# Interface mutations in a minibinder against YlxQ

YlxQ is an RNA-binding protein from Bacillus subtilis. The site considered here spans helices and adjoining loops, where nonpolar side chains lie alongside charged, mostly basic ones.

Target sequence: MSGMEWFPLLGLANRARKVVSGEDLVIKEIRNARAKLVLLTEDASSNTAKKVTDKCNYYKVPYKKVESRAVLGRSIGKEARVVVAVTDQGFANKLISLLD

Starting minibinder, 75 residues: DPFLDEFRAFLAEKIPDDPQEQRDYAQVYQQKGGSIRGALNFFEDVAANNLTPEFPEDFREFVQLVIDFLRERVQ

Structure prediction before any mutation:
């Protein structure tokens, strides 16, 4: 129930062009202080998860886990995605609230 | 549910290239217990924080169209 409310919200963030996806691009947005929230899937490889969470911790960017790459990709109308960054603080705050 | 059918048709008209988004936004109404007011509150909350001029015009127009659609049908 609670997890379903983030779907339409992330979709709207993506329509607003405030979502990027892919490990390299997400890390770039983290380093450049544009990433305000990172979503990472539970089924991401341990290497990807470690690399992304280490960057989030170093640059003090919040991150949340969602259940699978299929679910995350679907929420933005795409194929499977293991990691995305939300680049707008307002959307990020709402998503954090829904994903606790 | 005749409202759900109408809302789906509205979304298909406005964002025809995005079928997953159509389903997800229609699902908001169902997630709110089949409440037009509940769906309206969701989209109004987005608008309160994310319809400032630095957001893309097409995004702002879409969200406003959804809000207008819901407002016309809420009691």
């Amino acid at each position: 129930m609670s997890g379903m409310e983030w779907f339409p919200l992330l979709g709207l963030a993506n329509r607003a062009r405030k979502v990027v996806s892919g490990e390299d691009l997400v890390i770039k947005e983290i380093r450049n202080a544009r990433a305000k929230l990172v979503l990472l899937t539970e089924d991401a490889s341990s290497n990807t998860a470690k690399k992304v969470t280490d960057k989030c911790n170093y640059y003090k960017v919040p991150y949340k886990k969602v259940e699978s790459r299929a679910v995350l990709g679907r929420s933005i109308g795409k194929e499977a995605r293991v990691v995305v960054a939300v680049t707008d603080q307002g959307f990020a705050n709402k998503l954090i609230s829904l994903l606790d | 549910d005749p409202f759900l059918d109408e809302f789906r048709a509205f979304l298909a008209e406005k964002i025809p290239d995005d079928p997953q988004e159509q389903r997800d936004y229609a699902q908001v109404y169902q997630q709110k217990g089949g409440s037009i007011r509940g769906a309206l509150n969701f989209f109004e909350d987005v608008a309160a924080n994310n319809l400032t001029p630095e957001f893309p015009e097409d995004f702002r127009e879409f969200v406003q169209l959804v809000i207008d659609f819901l407002r016309e049908r809420v009691q």

All structures and binding effects described here are computed, not measured. Each candidate is made from, and compared with, the best design so far, called the parent. Target residues are labelled as such; all others belong to the binder.

## Y25->W

Y25->W is predicted to reduce affinity greatly, so the parent stays. In helix 2, Y25 rests against target P8 and L12 and hydrogen-bonds to the latter's backbone. The variant cannot be placed reliably, but tryptophan is bulkier and lacks the hydroxyl, which may spoil that fit.

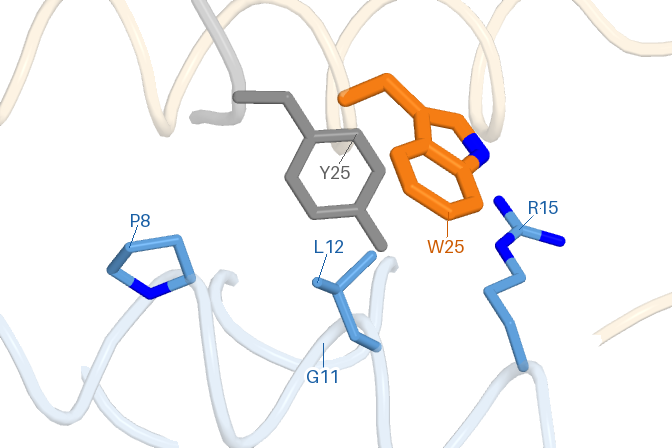
Y25->W near target P8, G11, L12 and R15, with the old side chain gray, the new one orange and target residues blue. These views use one predicted model apiece and draw its polar contacts as dashes; the text follows the consensus of the predictions, so the two can differ.

## Q31->V/F55->M

The modelled affinity of Q31->V/F55->M comes out behind the parent's, and the pair is dropped. In helix 2, V31 still touches target M4 but loses glutamine's hydrogen bond to that backbone and its contact with target E5. Loop residue M55 keeps the partners of F55: target A16, K18, D88 and F91. N50 also exchanges a hydrogen bond to target D88 for one to the target G90 backbone. Either mutation could be responsible.

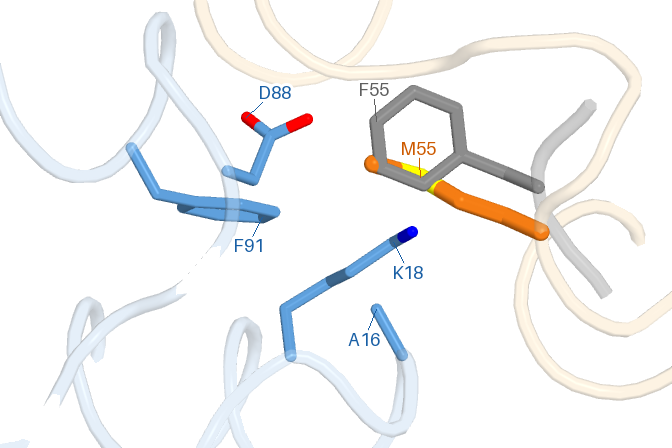
F55->M beside target A16, K18, D88 and F91.

## F55->R

With F55->R on the binder, predicted binding is sharply down, and F55 stays. No dependable pose emerges. Arginine plausibly suits nonpolar target A16 and F91 poorly, and target K18 may repel it.

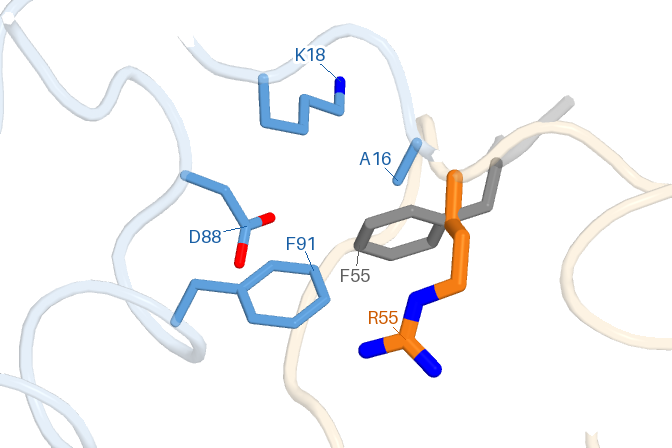
F55->R beside target A16, K18, D88 and F91.

## Q31->I/N50->Y

For Q31->I/N50->Y, computed binding improves slightly, and this candidate becomes the parent. I31 gives up the hydrogen bond to target M4 and gains contact with target P8. In helix 3, Y50 lies against target G90 and K94, whereas N50 touched target F91 and hydrogen-bonded to target D88. Added nonpolar contact may offset the lost bonds, though neither mutation is isolated.

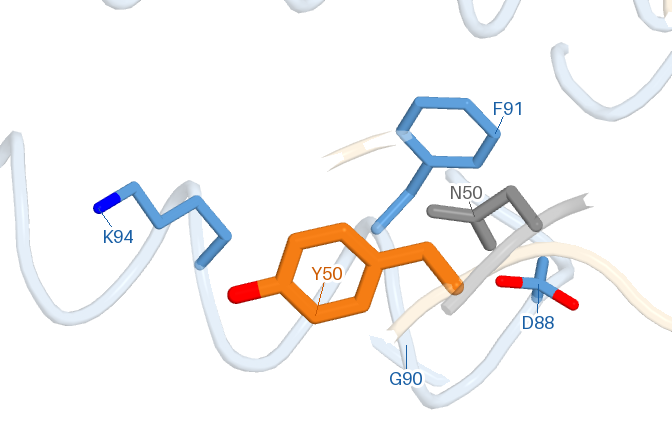
N50->Y with target D88, G90, F91 and K94.

## F43->L

When F43->L is introduced, predicted binding declines steeply, and the parent is kept. F43 in helix 3 contacts target L12, while the variant has no trustworthy pose. The ring may fill space or support the binder's fold in a way leucine cannot.

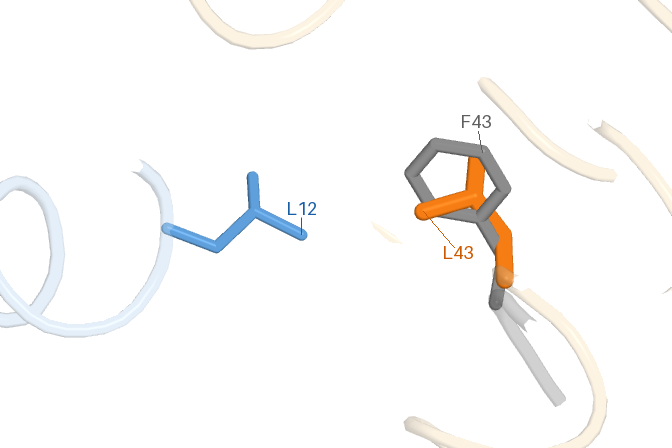
F43->L next to target L12.

## I15->D/V46->W

I15->D/V46->W is expected to disfavor complex formation strongly and is discarded. Loop residue D15 replaces packing against target R15 with a salt bridge, while D18 loses its own bridge there. In helix 3, V46 only grazes target L9, L12 and F91, whereas W46 presses on target F91 and K94. Crowding by tryptophan is one possible cause.

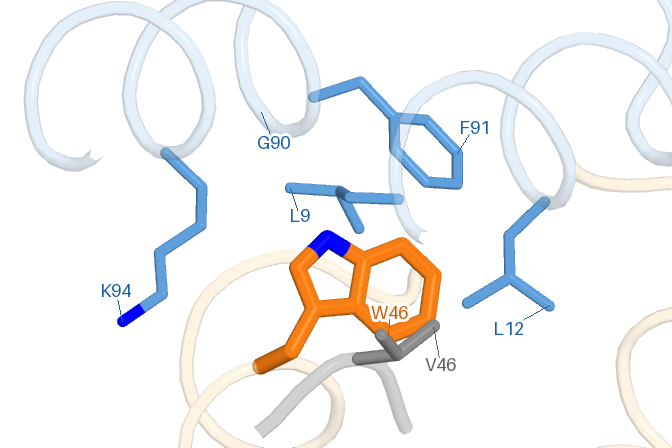
V46->W among target L9, L12, G90, F91 and K94.

## D24->T

D24->T is predicted to enhance affinity and is carried forward. In helix 2, T24 keeps aspartate's contact with target F7 and adds target P8. A neutral, methyl-bearing side chain probably suits this nonpolar patch better than a carboxylate, which is costly to remove from water.

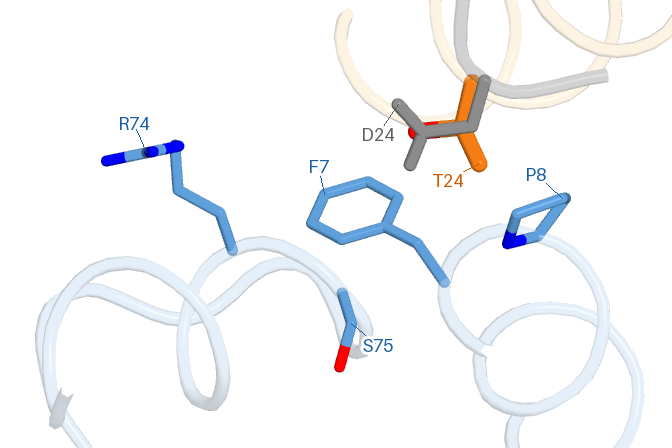
D24->T near target F7, P8, R74 and S75.

## I31->V/Y50->I

The computed affinity of I31->V/Y50->I comes out slightly ahead, making it the parent. V31 keeps contact with target M4 and P8 and also meets target E5. I50 loses the hydrogen bond that Y50 makes to the target G90 backbone in the parent's model, but covers target G90, F91 and K94. T24 meanwhile shifts from target F7 toward target G11 and L12. The gain cannot be assigned to either mutation.

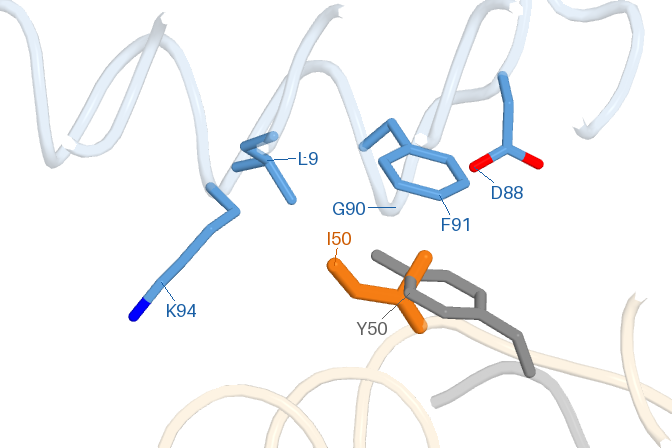
Y50->I with target L9, D88, G90, F91 and K94, the old binder superposed on the new pose.

## V31->Y/D58->Q

With V31->Y/D58->Q, predicted binding is about flat, and the parent remains. Y31 reaches target M1 in place of target E5 while retaining its other partners. In helix 4, D58 only brushes target R15 and R17, and Q58 makes no lasting contact. Both positions may be tolerant, or their effects may cancel.

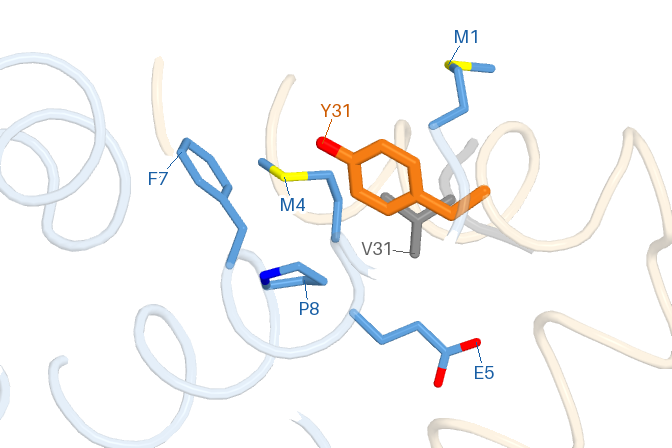
V31->Y near target M1, M4, E5, F7 and P8.

## V28->F/V46->E

For V28->F/V46->E, modelled binding deteriorates markedly, and neither is kept. F28 in helix 2 contacts target P8, as valine does. E46 forms a salt bridge with target K94, but T24 loses contact with target P8, G11 and L12. The larger ring may displace helix 2, or glutamate may fit poorly beside target L9 and L12.

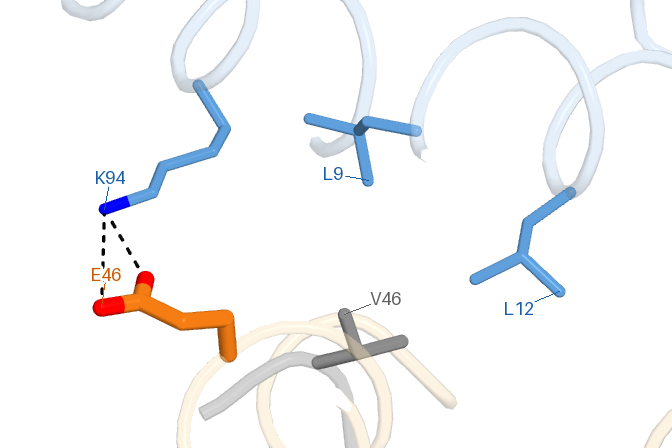
V46->E with target L9, L12 and K94.

## F62->N

When F62->N enters the parent, predicted binding improves, and the mutation is retained. In helix 4, F62 has no persistent target contact in this parent, and N62 only skims target R15. F43 also loses contact with target L12. These contacts do not explain the gain.

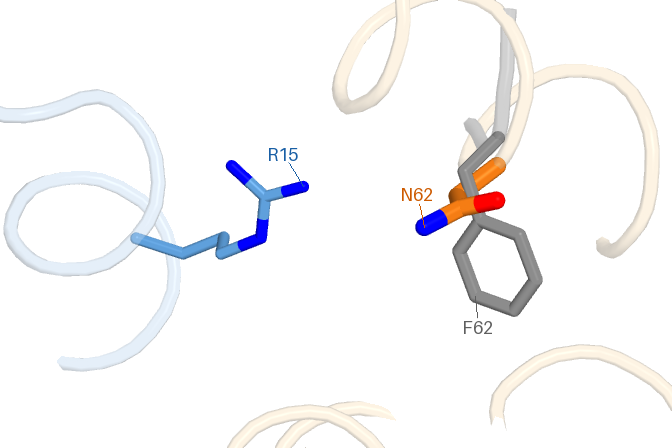
F62->N near target R15.

## F55->W

F55->W is expected to leave complex formation essentially unaffected and is not adopted. W55 keeps target A16 and F91 but releases target K18 and D88, while E54 gains a salt bridge to that lysine. Taken with the methionine and arginine candidates, this suggests that an aromatic ring suits the position.

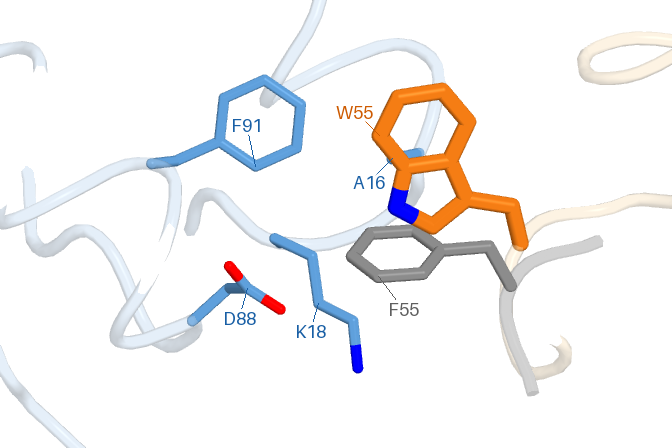
F55->W beside target A16, K18, D88 and F91.

## Q20->M/F59->M

Q20->M/F59->M is roughly affinity-neutral in the predictions, so the parent stands. M20 in helix 2 preserves contact with target I76 and G77, as does M59 in helix 4 with target L12, R15 and A16. Flexible methionine apparently covers much the same surfaces.

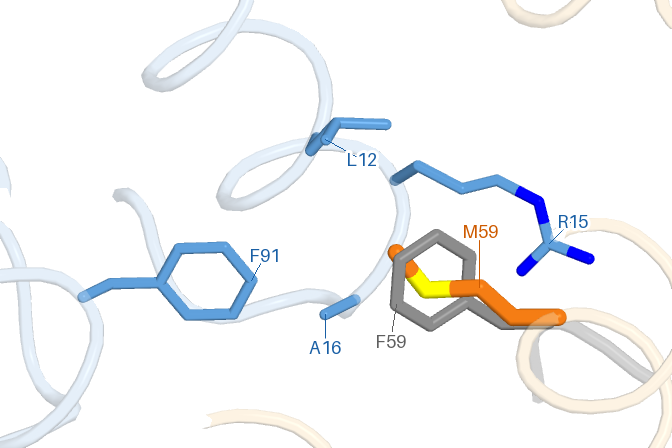
F59->M with target L12, R15, A16 and F91.

## L51->I/P56->W

The modelled affinity of L51->I/P56->W falls behind the parent's, and both loop mutations are dropped. I51 loses leucine's contact with target F91. W56 adds target R15 to proline's contact with target R17, but several helix 2 contacts disappear. Lost packing or an altered loop shape could account for the decline.

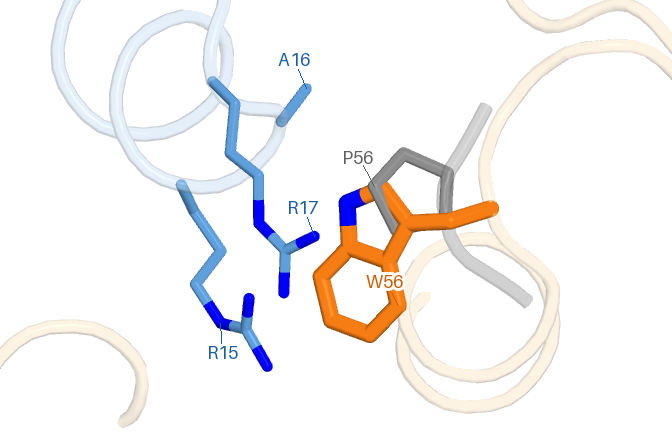
P56->W beside target R15, A16 and R17.

## Q20->T/V28->L

With Q20->T/V28->L, computed binding is down, and the parent is unchanged. The shorter T20 scarcely reaches target I76 and G77. L28 still meets target P8, but V31 loses target M4 and K32 no longer packs against target E5. Reduced reach at position 20 or extra bulk at 28 may be responsible.

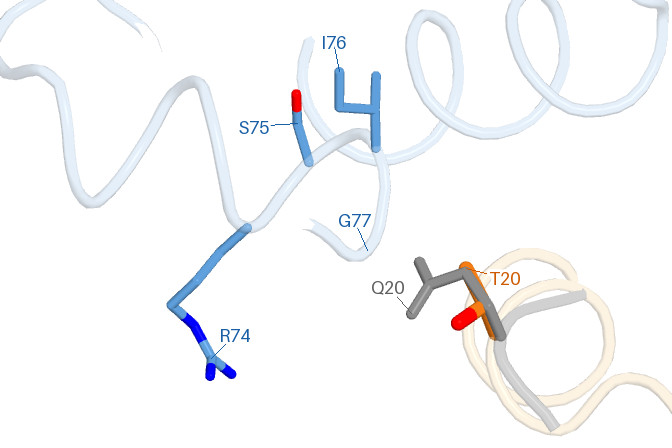
Q20->T near target R74, S75, I76 and G77.

## D18->W

For D18->W, predicted binding holds about steady, and D18 stays. The loop's salt bridge to target R15 gives way to packing against the same arginine, which may compensate for the lost charge pairing.

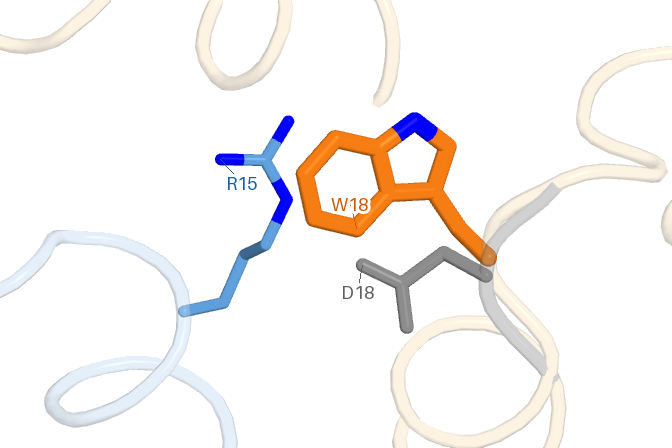
D18->W next to target R15.

## Q20->Y/T24->I

When Q20->Y/T24->I is introduced, modelled binding changes little, and the parent is retained. Y20 keeps glutamine's partners, adds contact with target G11 and R15, and hydrogen-bonds to target N14 and the target G11 backbone. I24 matches threonine's contacts with target P8, G11 and L12. The contacts alone do not explain why no gain follows.

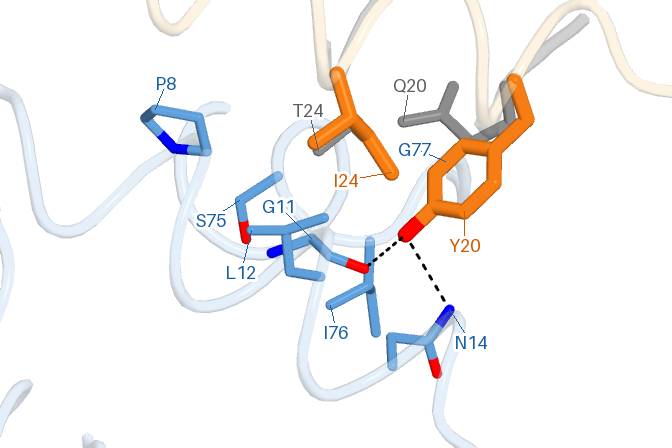
Q20->Y/T24->I with target P8, G11, L12, N14, S75, I76 and G77.

## D24->T/Q31->V/N50->I/F62->N

The best design overall carries D24->T/Q31->V/N50->I/F62->N. It is predicted to bind far better than the start, with a confidently modelled interface.

Final sequence: DPFLDEFRAFLAEKIPDDPQEQRTYAQVYQVKGGSIRGALNFFEDVAANILTPEFPEDFRENVQLVIDFLRERVQ

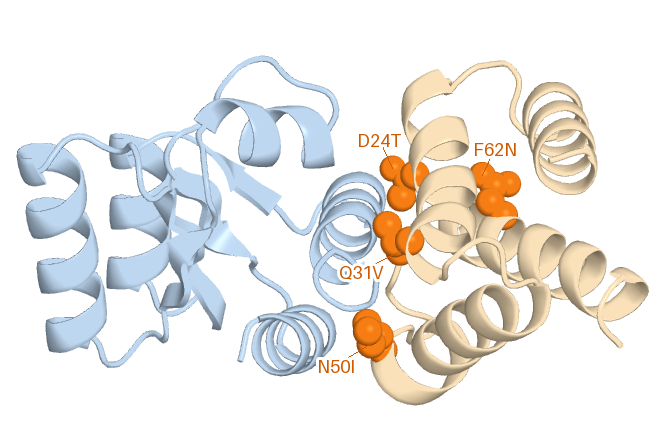
The final complex, with the target pale blue, the binder pale orange and side chains that differ from the start as orange spheres.

## What the predictions favor

The predictions favor uncharged coverage of the surface around target P8, L9 and L12, supplied by binder T24, Y25, V28, V31, F42 and F59. Position 24 prefers threonine to aspartate and appears to accept isoleucine. Around target F91, the favored set is aliphatic I50 and L51 with an aromatic residue at 55. Complementary charges complete the modelled interface: D18, E21 and D58 pair with target R15, K32 with target E5, and D45 with target K94, although tryptophan can replace D18. Asparagine is favored over phenylalanine at 62 for unclear reasons.

The clearest mutations to avoid are Y25->W, F43->L and F55->R. Valine appears safest at 28 and 46, although larger or charged replacements are seen only in pairs, as are the disfavored Q20->T, L51->I and P56->W. An added hydrogen bond or salt bridge does not by itself ensure better predicted binding.